Client: Which surface of this DivIVA domain-containing protein from Mycoplasmatota does the binder cover?

Consultant: A long, mostly helical face, where hydrophobic side chains lie among charged and polar ones, plus a loop near the target's N-terminus. Nothing here is measured: structures and outcomes alike are computer predictions.

Client: The target sequence is: MAQNNKKIDLITARELEKISFKYNNEGEYDSQEVDKILDCVIDSLKFYENQVKRLDQYEQHVKKLQDDIERLKQINGDQRVQIKEMSDNGYDRVAFMNKTTQLEKSLMSLSAIASQVTRMENMVSRIFSEVDMIKKILSHQR

The starting design, a two-helix minibinder of 64 residues, is: GAKELLKEFEESREEMIKLYDEAIKNAGSPEEAKELEKNKKDFKKNSQPLSDALVDLVKLRKSL

The predicted pose of the binder on its target:
């Protein structure tokens, strides 16, 4: 079912406070005008609730990724210690150097992921700023 | 604005997938590679709602 794009219109609390409904000759509000405003309020609430939910879910995921990456880094460090113990017991020098190189590449790759996660986390703040900018634009348009 | 944020987020999301692919290739063990495959899958799934949020934001800006 496609979302109705006409229901994406947002209204701020300040705008809603200033709405004045017109009366007909019998002292009744126009139901179509009232329904239209209520639809805008519902759409505004749905939009903000959905954005908060999406951001909360993403933040929880970022924390899990950070924890997983740090655990993988610790496992990498444990493997480096094990390889050093192998060198104390008559290791194959080429095999030792190859494994050490592999573990260093793995660590660099994990660190790159951690840095990129941080960059994407910072974009969340910019999304909140864009939502706030829209609220300010709507508040100044009359 | 919002259109630039959508583009930047999608580019960053694609870079993250590329970094996972390189980390899987450089994994120090089969167990590490398997965990990274799972993390890659989870990242694609869990970053999609934020992509959807940015699409909705772009649509809203167009309606203003």
């Amino acid at each position: 079912m496609a979302q109705n794009n006409k229901k994406i219109d947002l209204i701020t609390a300040r705008e809603l406070e200033k709405i004045s409904f017109k009366y007909n000759n019998e002292g009744e509000y126009d139901s179509q005008e009232v329904d239209k405003i209520l639809d805008c309020v519902i759409d505004s609430l749905k939009f903000y609730e959905n954005q908060v939910k999406r951001l909360d879910q993403y933040e929880q995921h970022v924390k899990k990724l950070q924890d997983d990456i740090e655990r993988l880094k610790q496992i990498n460090g444990d493997q480096r210690v094990q390889i050093k113990e192998m060198s104390d017991n008559g290791y194959d020098r080429v095999a030792f150097m190859n494994k050490t190189t592999q573990l260093e590449k793995s660590l660099m790759s994990l660190s790159a992921i951690a840095s990129q996660v941080t960059r994407m986390e910072n974009m969340v703040s910019r999304i909140f700023s864009e939502v706030d900018m829209i609220k300010k634009i709507l508040s100044h348009q009359r | 604005g919002a259109k630039e944020l959508l583009k930047e987020f999608e580019e960053s999301r694609e870079e993250m997938i590329k970094l996972y692919d390189e980390a899987i290739k450089n994994a120090g063990s089969p167990e590490e590679a398997k965990e990274l495959e799972k993390n890659k899958k989870d990242f694609k799934k869990n970053s999609q709602p934020l992509s959807d949020a940015l699409v909705d934001l772009v649509k809203l800006r167009k309606s203003l």

The first trial mutates the binder with G1R/N26Y/A53D. What happens?

Consultant: It is a much poorer predicted binder, with no reliable pose. Originally G1 grazes target E130, N26 in the first helix lies against target K105 and hydrogen-bonds to S109, and A53 in the second rests on target R54. A bulky tyrosine may not reproduce that hydrogen bond, but no mutation can be singled out.

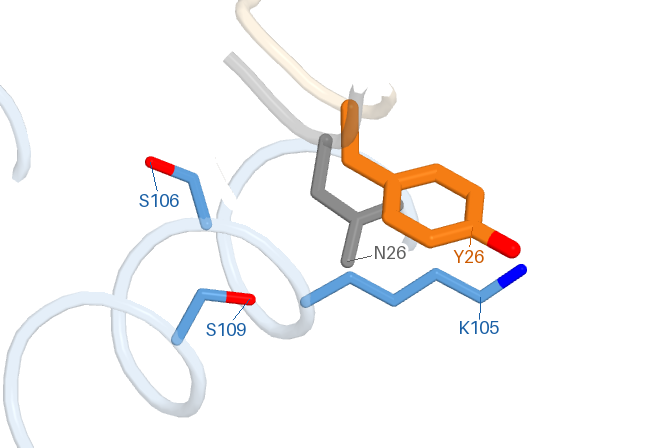
N26Y on the earlier pose near target K105 and S109, with the old side chain gray, the new orange and the target blue. Here and below, any dashes link polar atoms that lie close in one sampled model; the discussion ignores those that don't recur across predictions.

Client: What about E8K, again on the starting design?

Consultant: Predicted binding falls sharply, and the placement becomes uncertain. E8, in the first helix, forms a salt bridge with target R126. Lysine reverses the charge, presumably turning attraction into repulsion.

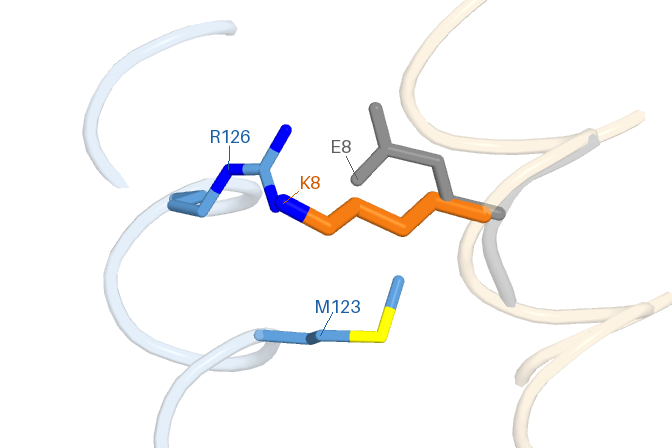
E8K on the earlier pose, with target M123 and R126.

Client: And Y20N/L60N?

Consultant: The pair makes a far poorer predicted binder that cannot be placed confidently. Y20 in the first helix sits against target I113, and L60 in the tail against target L10, F47 and I134. Small, polar asparagine probably covers these greasy patches badly, though either mutation could be responsible.

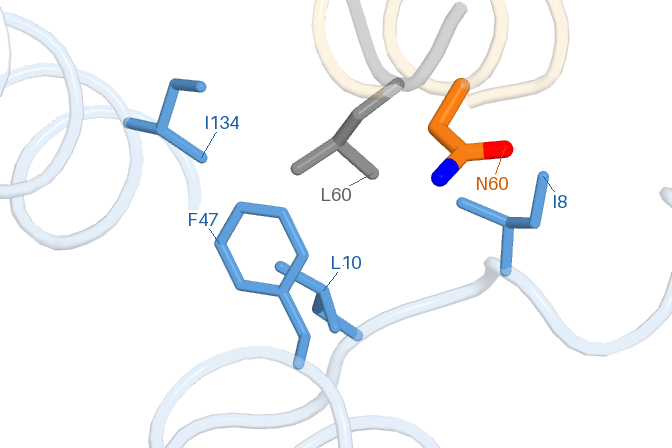
L60N on the earlier pose, with target L10, F47 and I134.

Client: How does E8R/E15Q fare?

Consultant: Much poorer as a predicted binder, with no dependable pose. The binder's E15 only brushes target Q116, whereas arginine at 8 replaces the salt bridge partner of target R126 with a like charge. Given E8K, that reversal is the likelier cause.

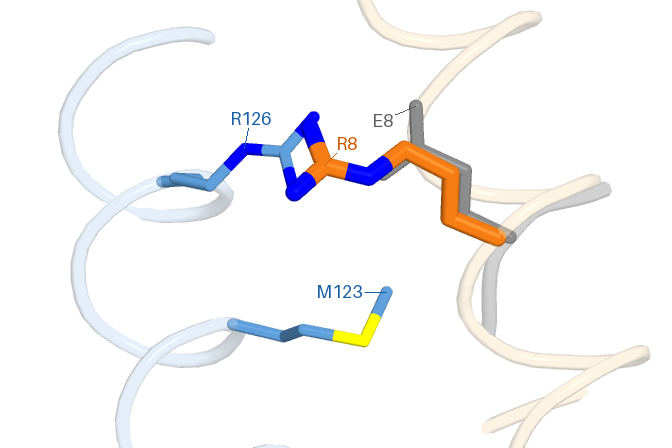
E8R on the earlier pose, with target M123 and R126.

Client: What does F9L do?

Consultant: It gives a far poorer predicted binder, without a settled position. F9 projects from the first helix onto target M120 and M123. Leucine is hydrophobic too, so the ring's size and flat shape seem to matter.

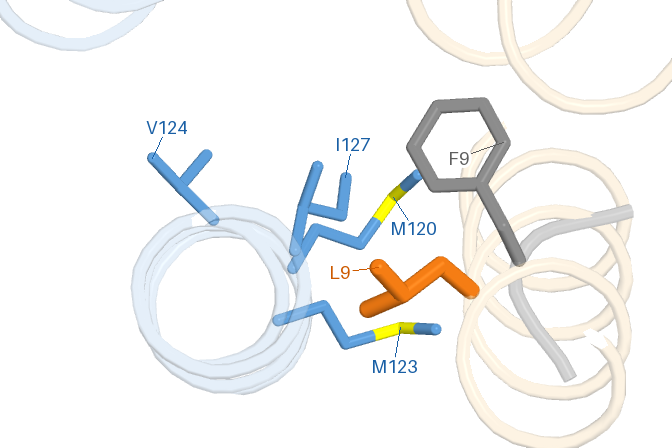
F9L on the earlier pose, with target M120, M123 and I127.

Client: And Y20L?

Consultant: This is a better predicted binder and becomes the running best. Leucine meets target I113 just as tyrosine does, while the binder's M16 loses its contact there. The contacts don't explain the gain. With no ring or hydroxyl, leucine may simply fit this nonpolar spot more easily.

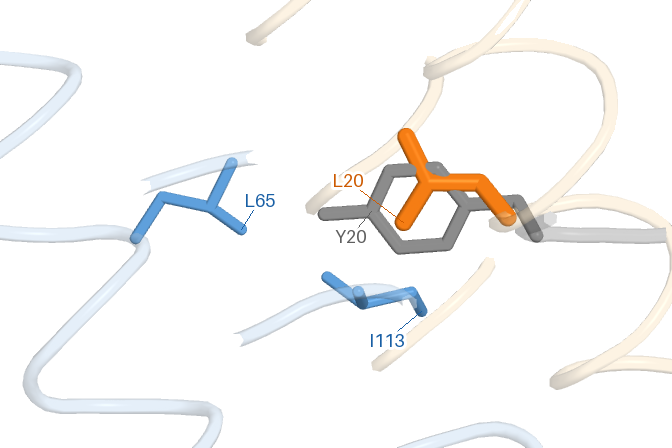
Y20L with target L65 and I113.

Client: On that design, what comes of S12L/F43H/L64F?

Consultant: Predicted binding improves, so all three carry forward. In the first helix, L12 keeps serine's backbone hydrogen bond to target Q116 and trades packing on M120 for R119 and M123. In the second, H43 only skims target H61 and M120, which phenylalanine presses against. At the tail's end, L64 brushes target I137, while F64 finds no consistent partner. The binder's M16 also regains target I113. No single mutation can be credited.

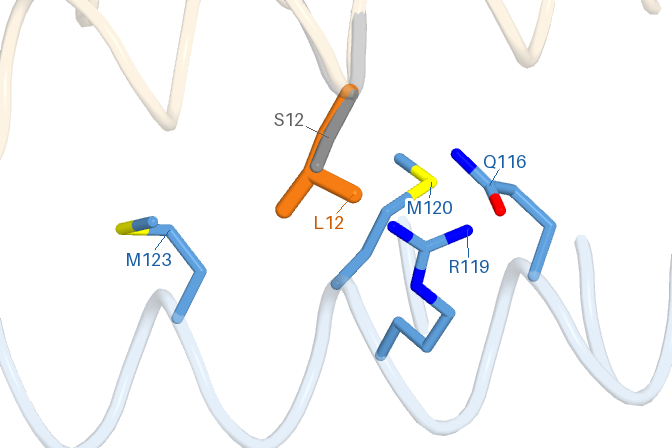
S12L with target Q116, R119 and M123.

Client: Then L12S/L50M, which restores the serine?

Consultant: The result is a better predicted binder, and the new running best. S12 gives up leucine's packing but adds a second hydrogen bond to target Q116. M50, in the second helix, meets the same target residues as leucine: L55, Y58 and I127. Elsewhere, the binder's H43 now packs against target H61 and hydrogen-bonds to it in place of the binder's N46, and A53 gains a backbone bond to target Q51. Flexible methionine may let the helix settle differently, but the two effects aren't separated.

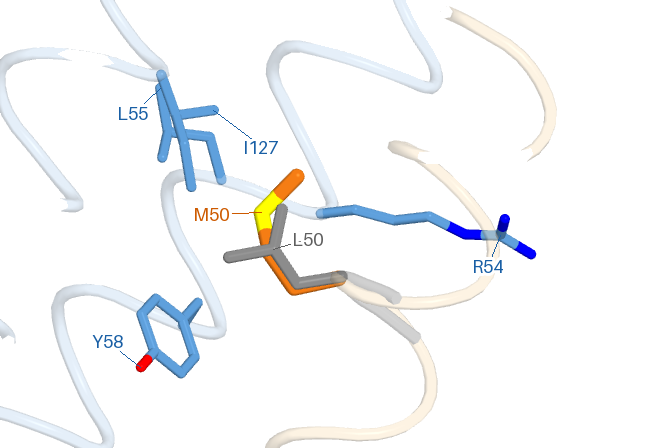
L50M with target L55, Y58 and I127.

Client: What about L5Q?

Consultant: Predicted binding drops steeply, leaving no trustworthy pose. L5, early in the first helix, lies across target R126, I127 and E130. Glutamine's polar amide is probably a bad cover for I127 and the carbon stems of its charged neighbours.

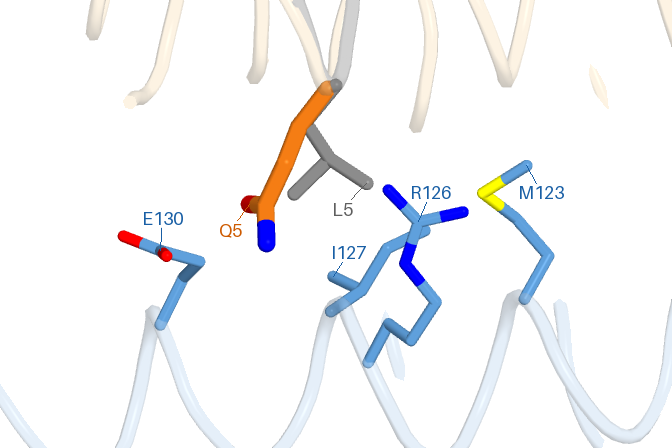
L5Q on the earlier pose, with target R126, I127 and E130.

Client: And F9L/V58K?

Consultant: That is a much poorer predicted binder, its position unresolved. F9 now nestles against target Y58, M123 and I127, while the binder's V58 has no lasting target contact. Since F9L alone is damaging in the starting design, losing the ring could be enough.

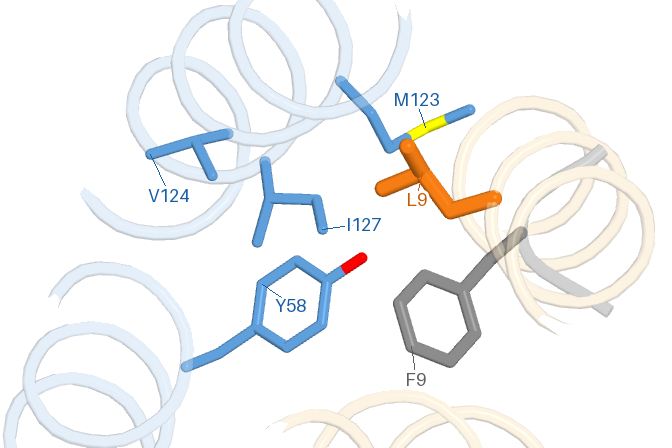
F9L on the earlier pose, with target Y58, M123 and I127.

Client: How does K59R/F64Y compare?

Consultant: It is about equal as a predicted binder, so the running best stands. Like lysine, R59 at the end of the second helix hydrogen-bonds to the backbone of target N4 and both packs and pairs backbones with I8. F64 by now lies on target M133, I134 and I137, and tyrosine keeps all but I134. Both swaps largely preserve the chemistry, which may explain the tolerance.

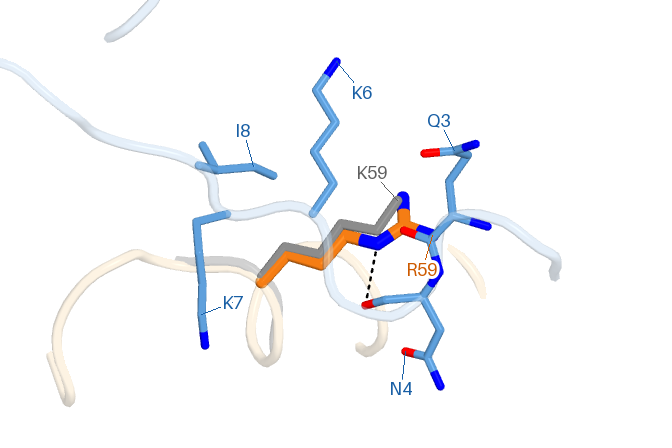
K59R with target N4 and I8.

Client: What happens with L60G?

Consultant: The design becomes a far poorer predicted binder. L60 leans on I8 and L10 in the target's loop, and glycine, lacking a side chain, holds neither. The pose shifts, and the binder's H43, P49 and L57 lose packing on target H61, R54 and E130 respectively. This leucine appears to steady the second helix as well as the tail.

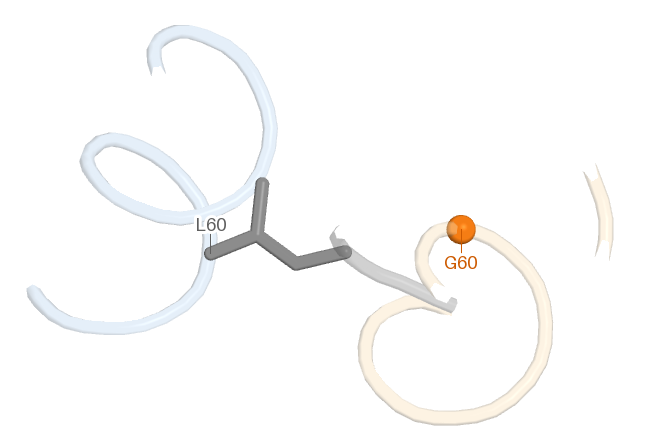
L60G with the old binder laid onto the new pose, and no target residue near enough to draw.

Client: And F9L by itself on the running best?

Consultant: Once more it is a much poorer predicted binder, with no convincing pose. The ring's fit against target Y58, M123 and I127 seems irreplaceable by leucine, and V58K isn't needed for the drop.

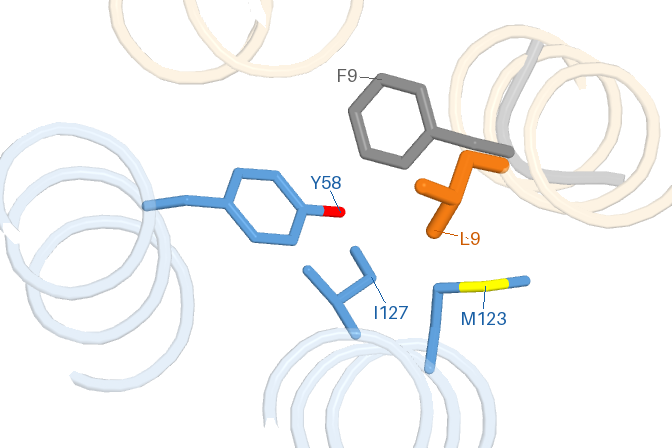
F9L overlaid on the earlier pose, beside target Y58, M123 and I127.

Client: What of L5I/H43F/F64L?

Consultant: Together they yield a far poorer predicted binder. I5 keeps target I127 but loses R126 and E130, perhaps because isoleucine branches closer to the backbone. F43 exchanges histidine's hydrogen bond and packing with target H61 for contact with M120. L64 leaves target M133, I134 and I137 for T12. The binder's S12 and A53 also lose a hydrogen bond each, though N46 regains one. Blame can't be divided among the three.

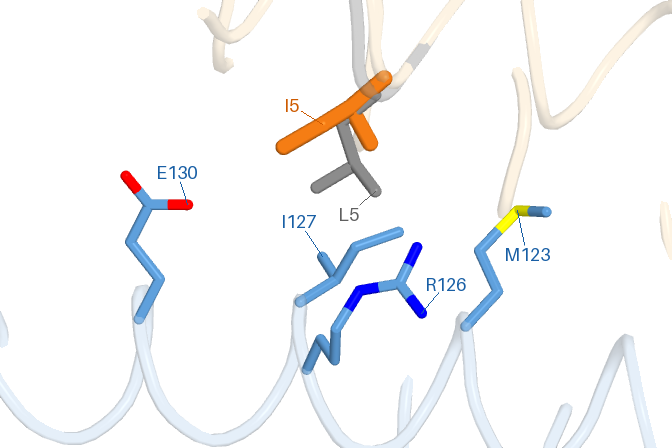
L5I with target R126, I127 and E130.

Client: And E8R/E32D/F64L?

Consultant: Predicted binding is much weaker, and no pose is credible. Besides reversing the charge facing target R126 and removing the ring at 64, this shortens E32, which in the second helix touches target L72 and hydrogen-bonds to S106. Aspartate might not reach, but the charge reversal alone could account for the result.

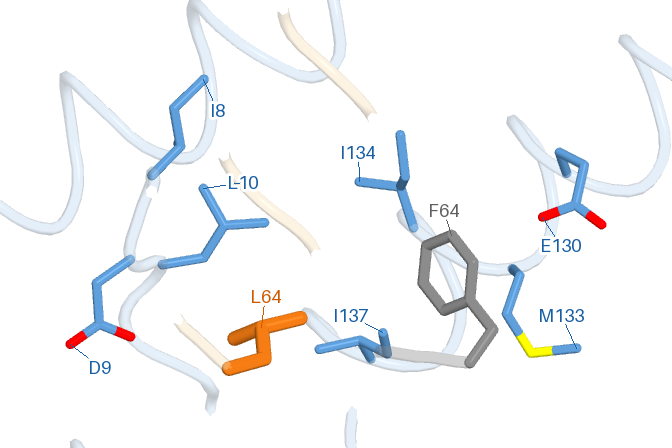
F64L on the earlier pose, with target M133, I134 and I137.

Client: What does M16W do?

Consultant: It makes a far poorer predicted binder. From the middle of the first helix, M16 reaches target L65, I113, Q116 and M120. Tryptophan keeps them all and adds V117, so the contacts alone don't explain the loss. Its rigid bulk may crowd a space that pliable methionine fits.

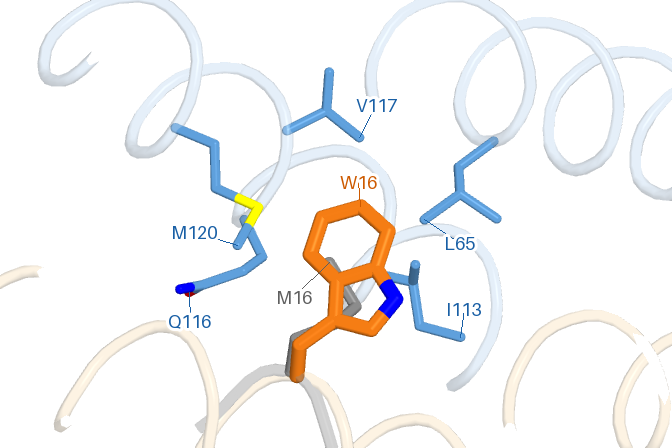
M16W with target L65, I113, V117 and M120.

Client: Which design is best overall?

Consultant: The one carrying Y20L/F43H/L50M/L64F, a far better predicted binder than the start, with a confidently modelled interface: GAKELLKEFEESREEMIKLLDEAIKNAGSPEEAKELEKNKKDHKKNSQPMSDALVDLVKLRKSF

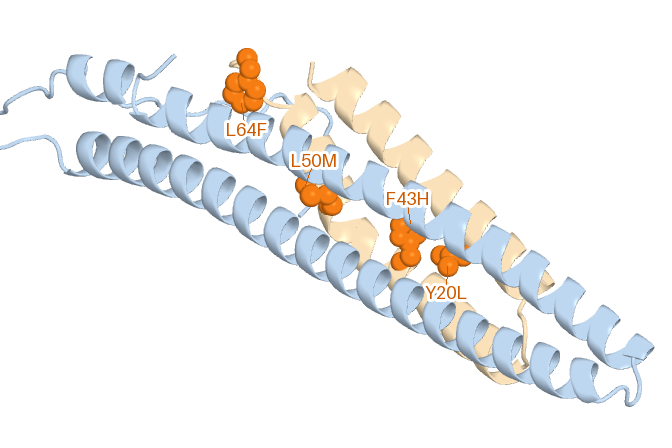
The final complex, target pale blue and binder pale orange, with side chains that differ from the start as orange spheres.

Client: So what does this target want from a binder?

Consultant: Along the first helix, the predictions favor leucine at 5 and phenylalanine at 9 around target I127, glutamate at 8 opposite target R126, flexible methionine at 16, and leucine over tyrosine at 20, against target I113. In the tail, they favor leucine at 60 against target I8 and L10.

With less certainty, because these change only in combination, they favor serine at 12 bonding to target Q116, histidine at 43 bonding to target H61, methionine at 50 against target L55, Y58 and I127, and an aromatic ring at 64 over target M133 and I137. Lysine or arginine appears to serve at 59.

They argue against a positive charge at 8, a polar side chain at 5, leucine at 9, tryptophan at 16 and glycine at 60. On this surface, being hydrophobic seems insufficient: a side chain also needs the size and shape of its spot.